# An antibody Fv against a Corynebacterium envelope stress protein

The binder covers a surface made of several strands, the loops beside them and the edge of a helix. This surface belongs to an Asp23/Gls24 family envelope stress response protein from Corynebacterium, possibly a single domain of it.

Target sequence: MPATSTPRAAPPLDPVPARRAMALARALLGVDGIAALHPGLFGEVALLYPRGRVPGLRVTPGPAPRLEVHVVVDFSAYRRPLSGLAATVRDVVRESGVDLPVDVVFADGTESPVTRRPPR

Starting design: VH: QVHLVQSGSELKKPGASVKVSCKASGYTFTSNSIKWVRQAPGQGLEWMGWIYLNDGETAYAQGFTGRFVFSLDTSVDTAFLEISSLKTEDTGIYYCATTVYEKISDDNVYIIADAVWGRGTLVTVSS VL: QSVLTQPPSASGTPGQSVNISCSGSSSNIGIFLVYWYQQLPGTAPKLLIYRKYRRPSGVPDRFSGSKSDTSASLAISGLRSEDEADYYCATWDLDTSDNLFGGGTKLTVL

Backbone model:
Amino acid sequence: MPATSTPRAAPPLDPVPARRAMALARALLGVDGIAALHPGLFGEVALLYPRGRVPGLRVTPGPAPRLEVHVVVDFSAYRRPLSGLAATVRDVVRESGVDLPVDVVFADGTESPVTRRPPR
Amino acid sequence: QVHLVQSGSELKKPGASVKVSCKASGYTFTSNSIKWVRQAPGQGLEWMGWIYLNDGETAYAQGFTGRFVFSLDTSVDTAFLEISSLKTEDTGIYYCATTVYEKISDDNVYIIADAVWGRGTLVTVSS
Amino acid sequence: QSVLTQPPSASGTPGQSVNISCSGSSSNIGIFLVYWYQQLPGTAPKLLIYRKYRRPSGVPDRFSGSKSDTSASLAISGLRSEDEADYYCATWDLDTSDNLFGGGTKLTVL
Repeated sequence: MPATSTPRAAPPLDPVPARRAMALARALLGVDGIAALHPGLFGEVALLYPRGRVPGLRVTPGPAPRLEVHVVVDFSAYRRPLSGLAATVRDVVRESGVDLPVDVVFADGTESPVTRRPPR
Repeated sequence: QVHLVQSGSELKKPGASVKVSCKASGYTFTSNSIKWVRQAPGQGLEWMGWIYLNDGETAYAQGFTGRFVFSLDTSVDTAFLEISSLKTEDTGIYYCATTVYEKISDDNVYIIADAVWGRGTLVTVSS
Repeated sequence: QSVLTQPPSASGTPGQSVNISCSGSSSNIGIFLVYWYQQLPGTAPKLLIYRKYRRPSGVPDRFSGSKSDTSASLAISGLRSEDEADYYCATWDLDTSDNLFGGGTKLTVL
């Protein structure tokens, strides 16, 4: 919360709030062609909060932060160029109210459905 | 080409400390994370945690929140694992590892290209 | 307490196929993909990709992974003597927010 009587412009670099991150994760799991969010090869890809984690999302540090979105492609359901899926991911991020530039990581692919369980 | 070069073997007595280094080359040090993995003799792999290269934020796996400290020296692109109050059960090989990404589009679309591991540092703790 | 369970050993003869199992739970394998690591004697672990994606790590097609419910399996077809190694399954666990390795399976090629 700003401490001043005059609103400052929100820093464009603020972290993604936990509720917004969870809503974004659910929205991404609803996209045709996304089988799952990907927590990284070592479990390092997550937004970290005091009482939880949202796997598959990460904000890069530094003066120009970006949102990384790591996903598993469902090739049994998606037969179009990955650039189209990347565009859909960017649209979902924007529609979820996250105002960060997006890096899309197609971390893995599957030819079989996986169980989708949104983060709590 | 991403490489992780680890420091050499260490022989220590119980109660001493050790600092294992992991020097990164072939990518910008500040854009990724270093993960640490322990392997006791004849045993399996055990995640220890990771350190983010950009800001030094750490995450430790359960069981590694005490005597184990991850750190960075960005001036020489090197991550460190320090183990204090060494015990004989700390004997093992300590690996560092990282994920290699490949950009496949000017529109910031990536794939995972590989996982790169250092060759390991043997730490032996015996009286 | 979340655990991935593998048989401690497996064996096969050159040219045969072998499966290495990994048992978990609904909070890990039931949700997340399972990765397999190969560790040749005296070397660091190496990631196996159980199914190729456009830019694979170079793992031969004879390595493949599958999962059903809360279990996963690594299949190795056309066994070769160089496949003799330790194999580890790995996944993430939602309930503990932690990484898990299986205990490892030592594959012997007879």

All structures and binding outcomes here are computed predictions, not measurements. Binder residues carry H: for the heavy chain or L: for the light chain and are numbered sequentially along each. Residues without a prefix are the target's. Each trial is compared with the working design, the best one so far.

## CDR-H3 and the strand it pairs with

Q: H:N108, in CDR-H3, rests on D103 and makes backbone hydrogen bonds with V104 and R90. Is H:N108→W a predicted upgrade or downgrade for binding?

A: A large downgrade. Tryptophan keeps the D103 and V104 contacts and reaches R66, but the R90 bond goes, and L:Y53 leaves L82. The bulky ring probably disturbs how the loop sits.

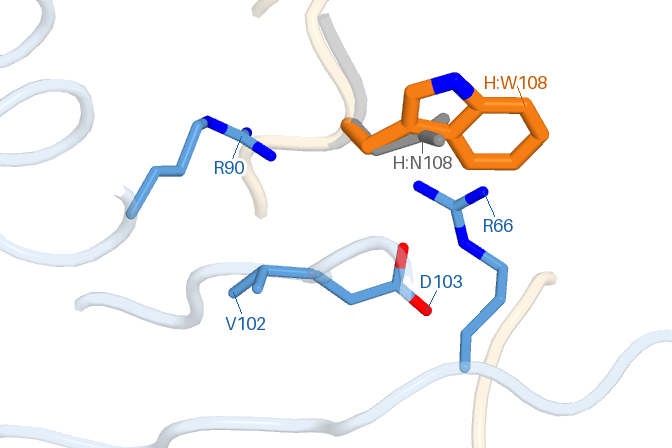
H:N108→W near R66, R90 and D103, with the old side chain gray, the new one orange and target residues blue. Dashes in these pictures mark polar contacts in a single prediction; the description keeps to bonds found in a majority of the models.

Q: H:Y101 lies against H70 and V105, H:D107 forms a salt bridge with R90, and L:F32 covers P39 and P55. Is H:Y101→H/H:D107→K/L:F32→R predicted to bind more strongly?

A: No, more weakly. Histidine only grazes V105, and arginine only grazes P55. Lysine keeps a backbone bond to R90 but cannot make the salt bridge. Both reduced packing and reversed charge could contribute.

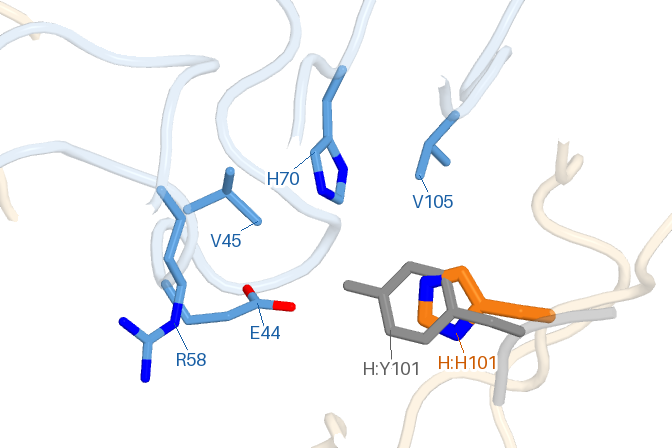
H:Y101→H, with the target's R58, H70 and V105.

Q: H:I112, further along CDR-H3, touches L41 and A107. What is H:I112→E likely to do to binding?

A: Likely enhance it, and this becomes the working design. Glutamate hydrogen-bonds to H38 and the L41 backbone, while its own backbone pairs with F106. The pose shifts, bringing H:I104 onto L82 and H:V109 onto A86, though the bonds from H:T99 to E44 and H:N108 to R90 are lost. The gain may come from the new seating as much as from the acid's own bonds.

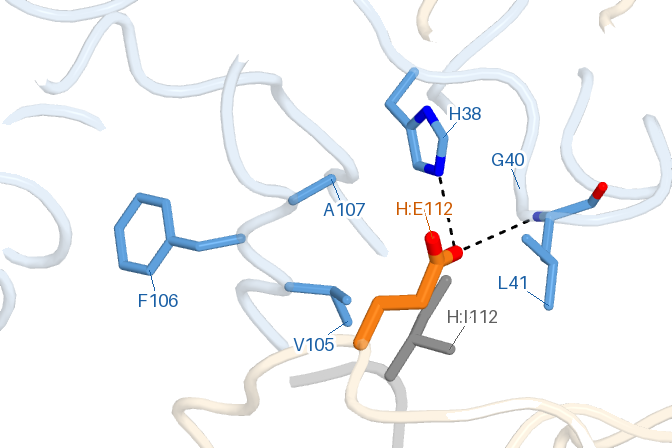
H:I112→E among H38, L41, F106 and A107.

Q: H:D107 bonds to R90 through its backbone. H:Y110 pairs with the backbone of V104 and F106 and covers V105, while L:Y35 bonds to H38 and touches L41. Is H:D107→P/H:Y110→V/L:Y35→V an expected upgrade or downgrade?

A: A large downgrade, with no reliable model of the complex. Proline may constrain the loop awkwardly, and both valines remove aromatic surface, but their effects cannot be separated.

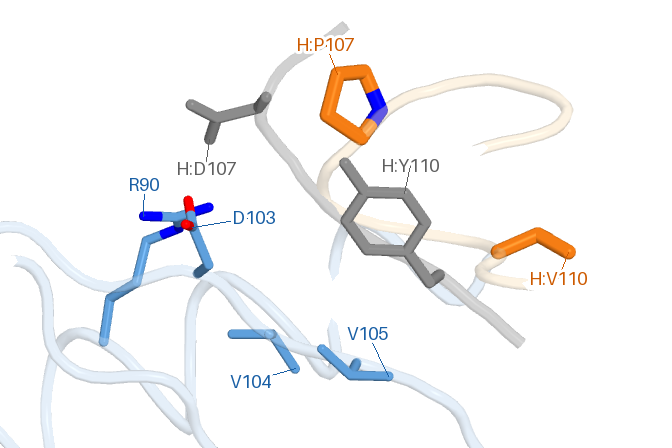
H:Y110→V and H:D107→P, with R90, D103, V104 and V105.

Q: H:T99, at the base of CDR-H3, now sits against L41. Is H:T99→L a stronger binder in the prediction?

A: No, far weaker, and its placement on the target is uncertain. Leucine is longer and lacks threonine's hydroxyl, so this site may be too tight or too polar for it.

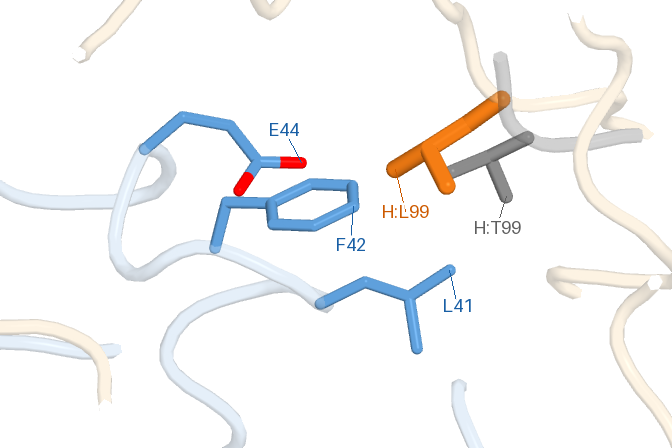
H:T99→L beside L41, F42 and E44.

## The light-chain loops and CDR-H2

Q: L:L33, in CDR-L1, contacts V72 and G109. What is L:L33→V likely to do to binding?

A: Likely nothing, so leucine stays. Valine loses G109 but still reaches V72, which suggests that a smaller nonpolar side chain is enough.

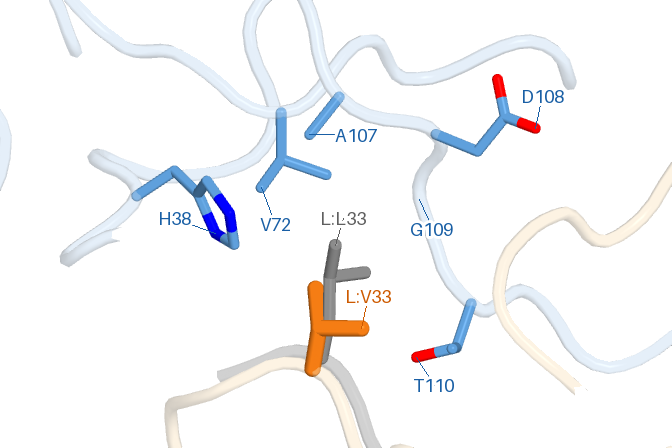
L:L33→V near V72, D108 and G109.

Q: In CDR-L3, L:L94 just brushes P55 and L:S97 leans on R53. Is L:L94→Y/L:S97→G a predicted upgrade or downgrade?

A: An upgrade, and both swaps are carried forward. Tyrosine lies against R53 and P55 and hydrogen-bonds with R53, while glycine makes little contact. L:D95 also gains a backbone bond to R53, and H:F29 meets D103. An aromatic ring suits the flat faces of arginine and proline, and glycine may give the loop room, but neither swap is tested alone.

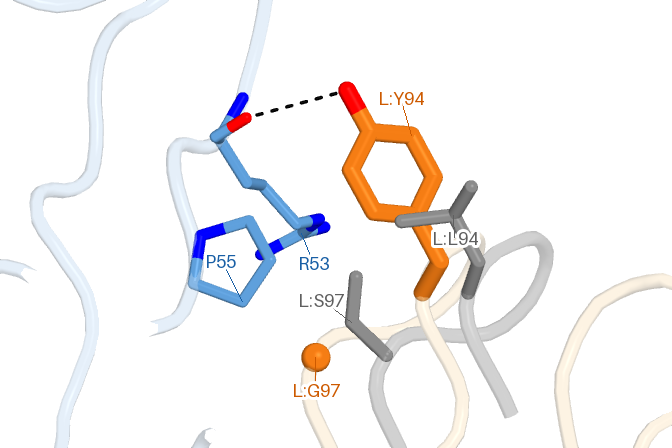
L:L94→Y and L:S97→G beside R53 and P55.

Q: H:N54, in CDR-H2, skims P61. L:F32 covers P39 and P55, and L:N99 touches F42. Is H:N54→D/L:F32→N/L:N99→T predicted to be a stronger binder?

A: Yes, stronger, and all three swaps join the working design. Aspartate forms a salt bridge with R58 and settles on P61. Threonine keeps the F42 contact and adds a bond to its backbone, while asparagine only brushes P39. The new polar links plausibly outweigh the lost ring and the lost bonds from H:Y52 to R58 and H:E112 to L41, though the credit belongs to the group.

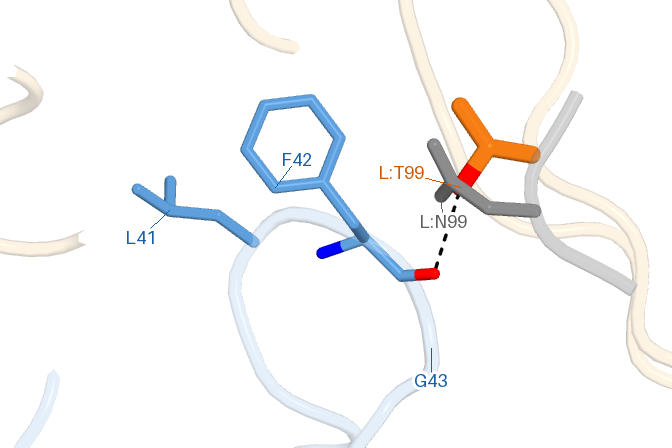
L:N99→T next to L41, F42 and G43.

## The base of CDR-H3

Q: H:T99 still rests on L41. What is H:T99→I likely to do to binding?

A: Likely diminish it. Isoleucine keeps L41, but H:E112 loses its bond to H38, H:F29 leaves D103 and H:I104 leaves L82, despite some light-chain gains. As with leucine, a larger nonpolar side chain seems to fit poorly here.

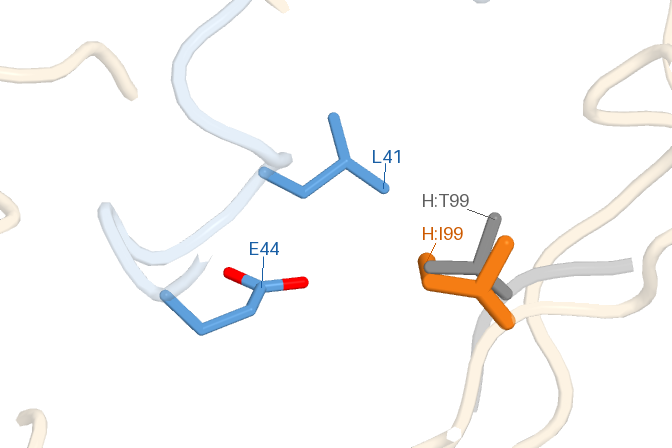
H:T99→I with L41 and E44.

Q: H:D114, near the end of CDR-H3, has only a glancing contact with L41. Is H:D114→L an expected upgrade or downgrade?

A: A downgrade. Leucine makes no consistent contact with the target. So small a change in contacts does not explain the result; aspartate may help hold the loop's shape.

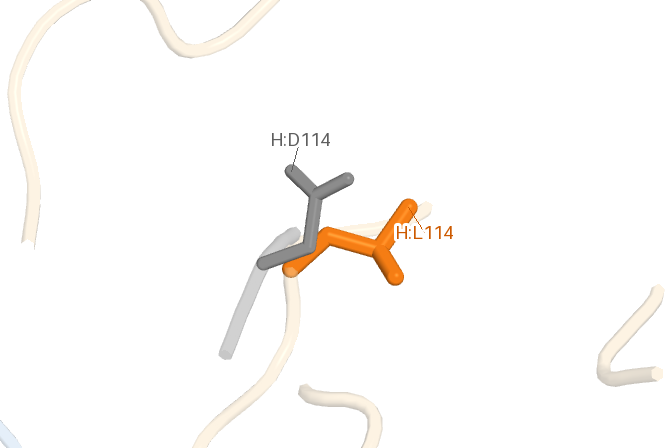
H:D114→L, with no target residue close enough to be drawn.

## Around D108, H38 and R53

Q: L:Y53, in CDR-L2, lies against F75, L82 and D108, with a backbone bond to D108. Is L:Y53→L modelled as a stronger binder?

A: No, it binds about as well in the model, and tyrosine stays. Leucine trades L82 for F106 and keeps the rest, while H:E57 gains a salt bridge with R8. This nonpolar patch appears to accept either side chain.

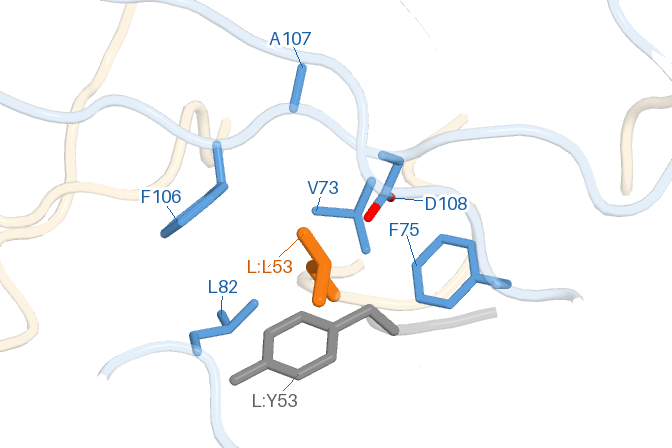
L:Y53→L among F75, L82, F106 and D108.

Q: H:Y101 covers H70 and V105, while L:Y35 bonds to H38 and touches L41. What is H:Y101→Q/L:Y35→V likely to do to binding?

A: Likely diminish it. Glutamine hardly reaches H70 or V105. Valine keeps L41 but cannot bond to H38, and H:E112 loses its H38 bond too. Either tyrosine, or both, may matter.

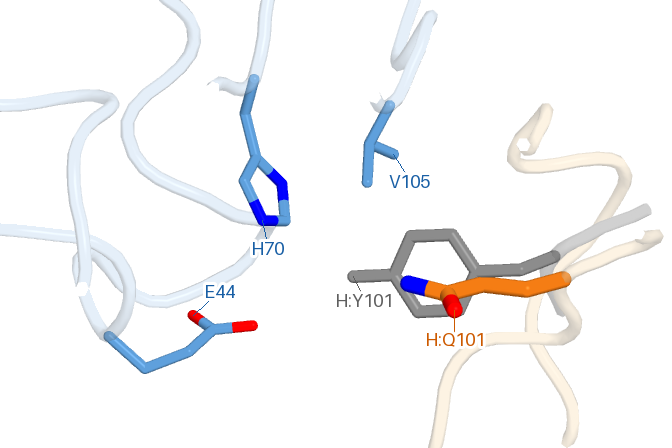
H:Y101→Q near E44, H70 and V105.

Q: L:I31 has no consistent target contact, and L:D95 only skims R53. Is L:I31→R/L:D95→S a predicted upgrade or downgrade?

A: Neither; a sideways move that is not kept. Arginine brushes A36 and serine brushes R53, while L:L33 and L:Y35 gain packing on H38. Both swapped positions seem peripheral.

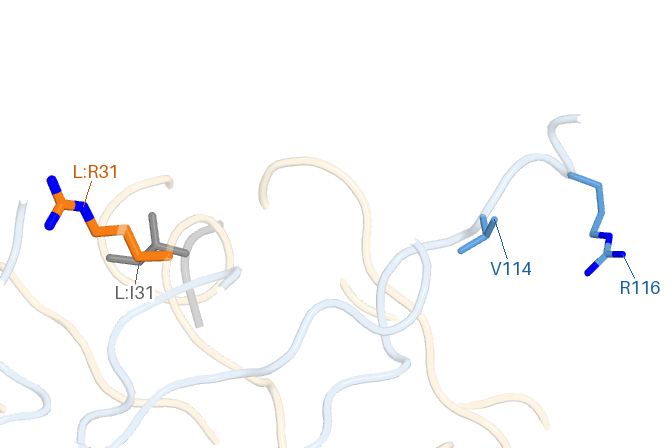
L:I31→R with V114 and R116.

Q: H:Y101 contacts H70 and V105, H:V109 contacts A86 and F106, and L:Y94 covers R53 and P55 while bonding with R53. Is H:Y101→F/H:V109→P/L:Y94→F expected to bind more strongly?

A: No, far more weakly, and no dependable pose emerges. Proline could distort CDR-H3 just where it pairs with the target's strand. Both tyrosine hydroxyls also disappear, so the cause remains open.

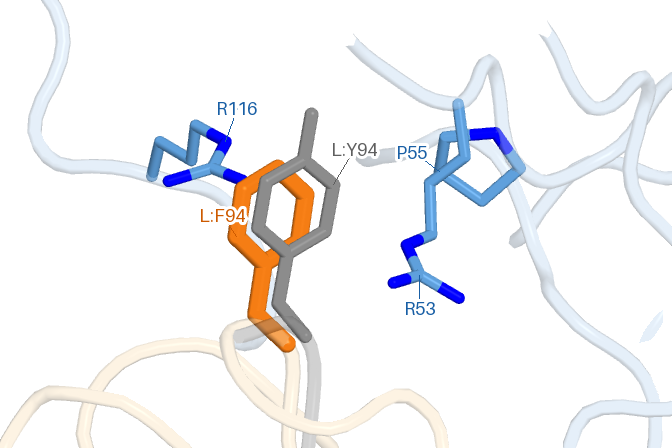
L:Y94→F with R53, P55 and R116, the variant laid onto the earlier design's pose.

Q: L:K52, in CDR-L2, makes a backbone hydrogen bond to D108. What is L:K52→L likely to do to binding?

A: Likely diminish it. The bond goes, and leucine only grazes D108 and G109. Heavy-chain contacts with D103, L41 and L82 also slip. Lysine's positive charge may help position the loop by this acidic part of the target.

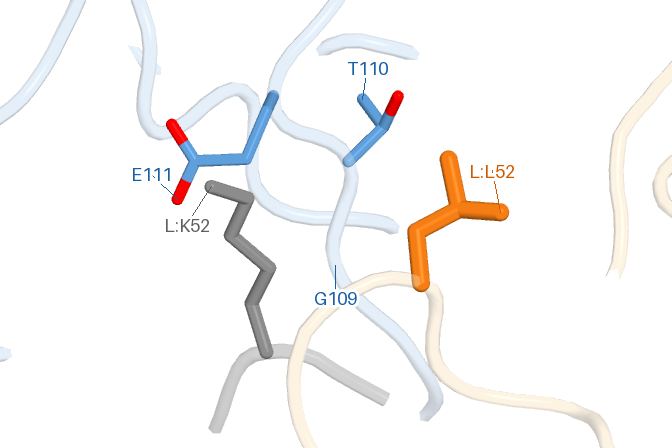
L:K52→L near G109, T110 and E111, the old binder laid onto the new pose.

## CDR-H1 and the neighbouring loops

Q: H:S31, in CDR-H1, hydrogen-bonds to E68. H:W50 lies against E44, and L:D95 skims R53. Is H:S31→V/H:W50→S/L:D95→E a predicted upgrade or downgrade?

A: A large downgrade. None of the new side chains holds a contact, and the pose shifts. H:F29 leaves E68 and D103, H:W47 leaves F42, and H:E112 comes close to the like-charged E44. Losing the serine's bond or the tryptophan's bulk could each unsettle the binder.

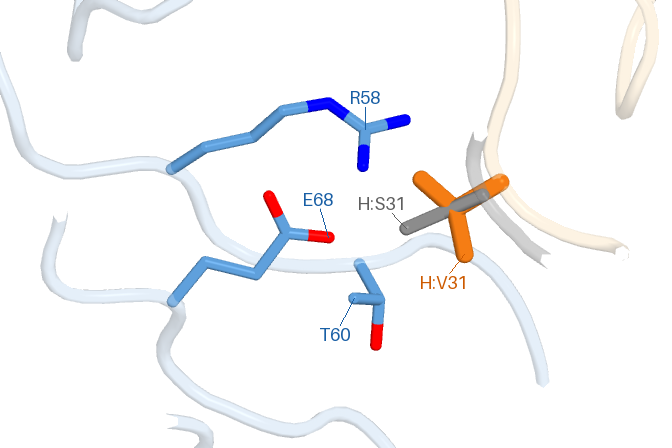
H:S31→V near R58, T60 and E68.

Q: H:F29 covers E68, D103 and V105. H:E112 bonds to H38, touches L41 and pairs with the F106 backbone, while L:I31 has no regular partner. Is H:F29→Y/H:E112→F/L:I31→D predicted to be a stronger binder?

A: No, about the same, so the working design stands. Tyrosine bonds to D103, and aspartate forms a salt bridge with R117. Phenylalanine loses H38 but packs against L41 and A107 and keeps the backbone pairing. The gains may offset the losses, so the glutamate does not seem indispensable.

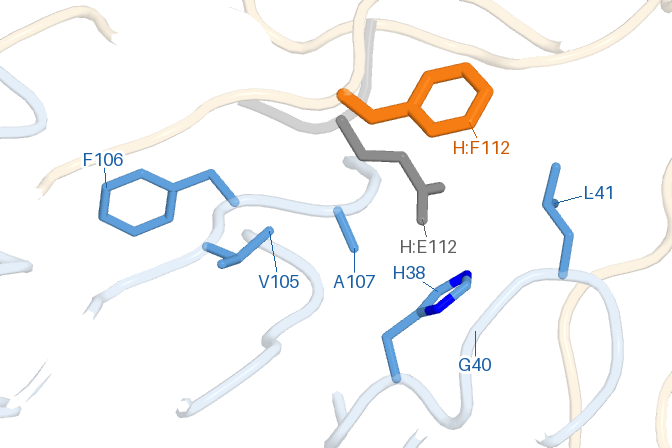
H:E112→F among H38, L41, F106 and A107.

## The whole interface

The best design carries H:N54→D/H:I112→E/L:F32→N/L:L94→Y/L:S97→G/L:N99→T. It is predicted to bind far better than the start, with a confidently modelled interface.

Final design: VH: QVHLVQSGSELKKPGASVKVSCKASGYTFTSNSIKWVRQAPGQGLEWMGWIYLDDGETAYAQGFTGRFVFSLDTSVDTAFLEISSLKTEDTGIYYCATTVYEKISDDNVYIEADAVWGRGTLVTVSS VL: QSVLTQPPSASGTPGQSVNISCSGSSSNIGINLVYWYQQLPGTAPKLLIYRKYRRPSGVPDRFSGSKSDTSASLAISGLRSEDEADYYCATWDYDTGDTLFGGGTKLTVL

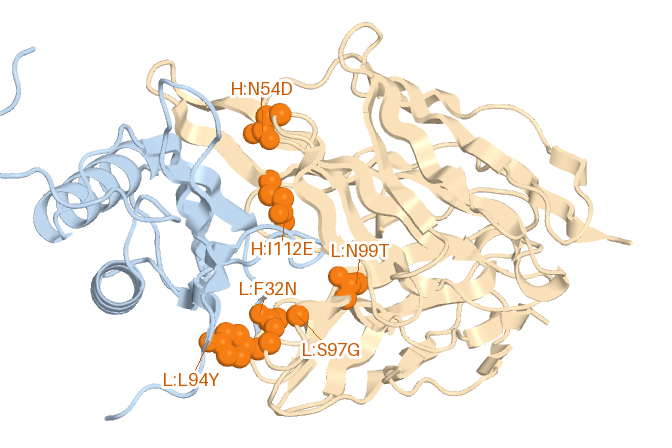
The whole final complex, with the target pale blue, the binder pale orange and the side chains that differ from the start as orange spheres.

The predictions favor a CDR-H3 whose backbone pairs with V104 and F106 through H:N108, H:Y110 and H:E112. Glutamate at H:112 is preferred to isoleucine, and it joins L:Y35 in bonding to H38. Small, polar H:T99 sits by L41, while H:K35, H:W47, H:W50 and L:T99 surround F42 and E44.

Around this core, the favored design places acids at H:54 and H:55 against R58, serine at H:31 by E68, and aromatic rings at H:29 and H:101 over V105. L:W92 and L:Y94 cover R53 and P55, with glycine at L:97. Several of these preferences rest on grouped swaps or modelled contacts alone. L:33 and L:53 each accept a smaller nonpolar side chain.

The predictions argue against tryptophan at H:108, larger nonpolar residues at H:99, and leucine in place of H:D114 or L:K52. More tentatively, they discourage proline at H:107 or H:109 and replacing H:Y101, L:Y35 or H:W50, since those changes appear only in combinations.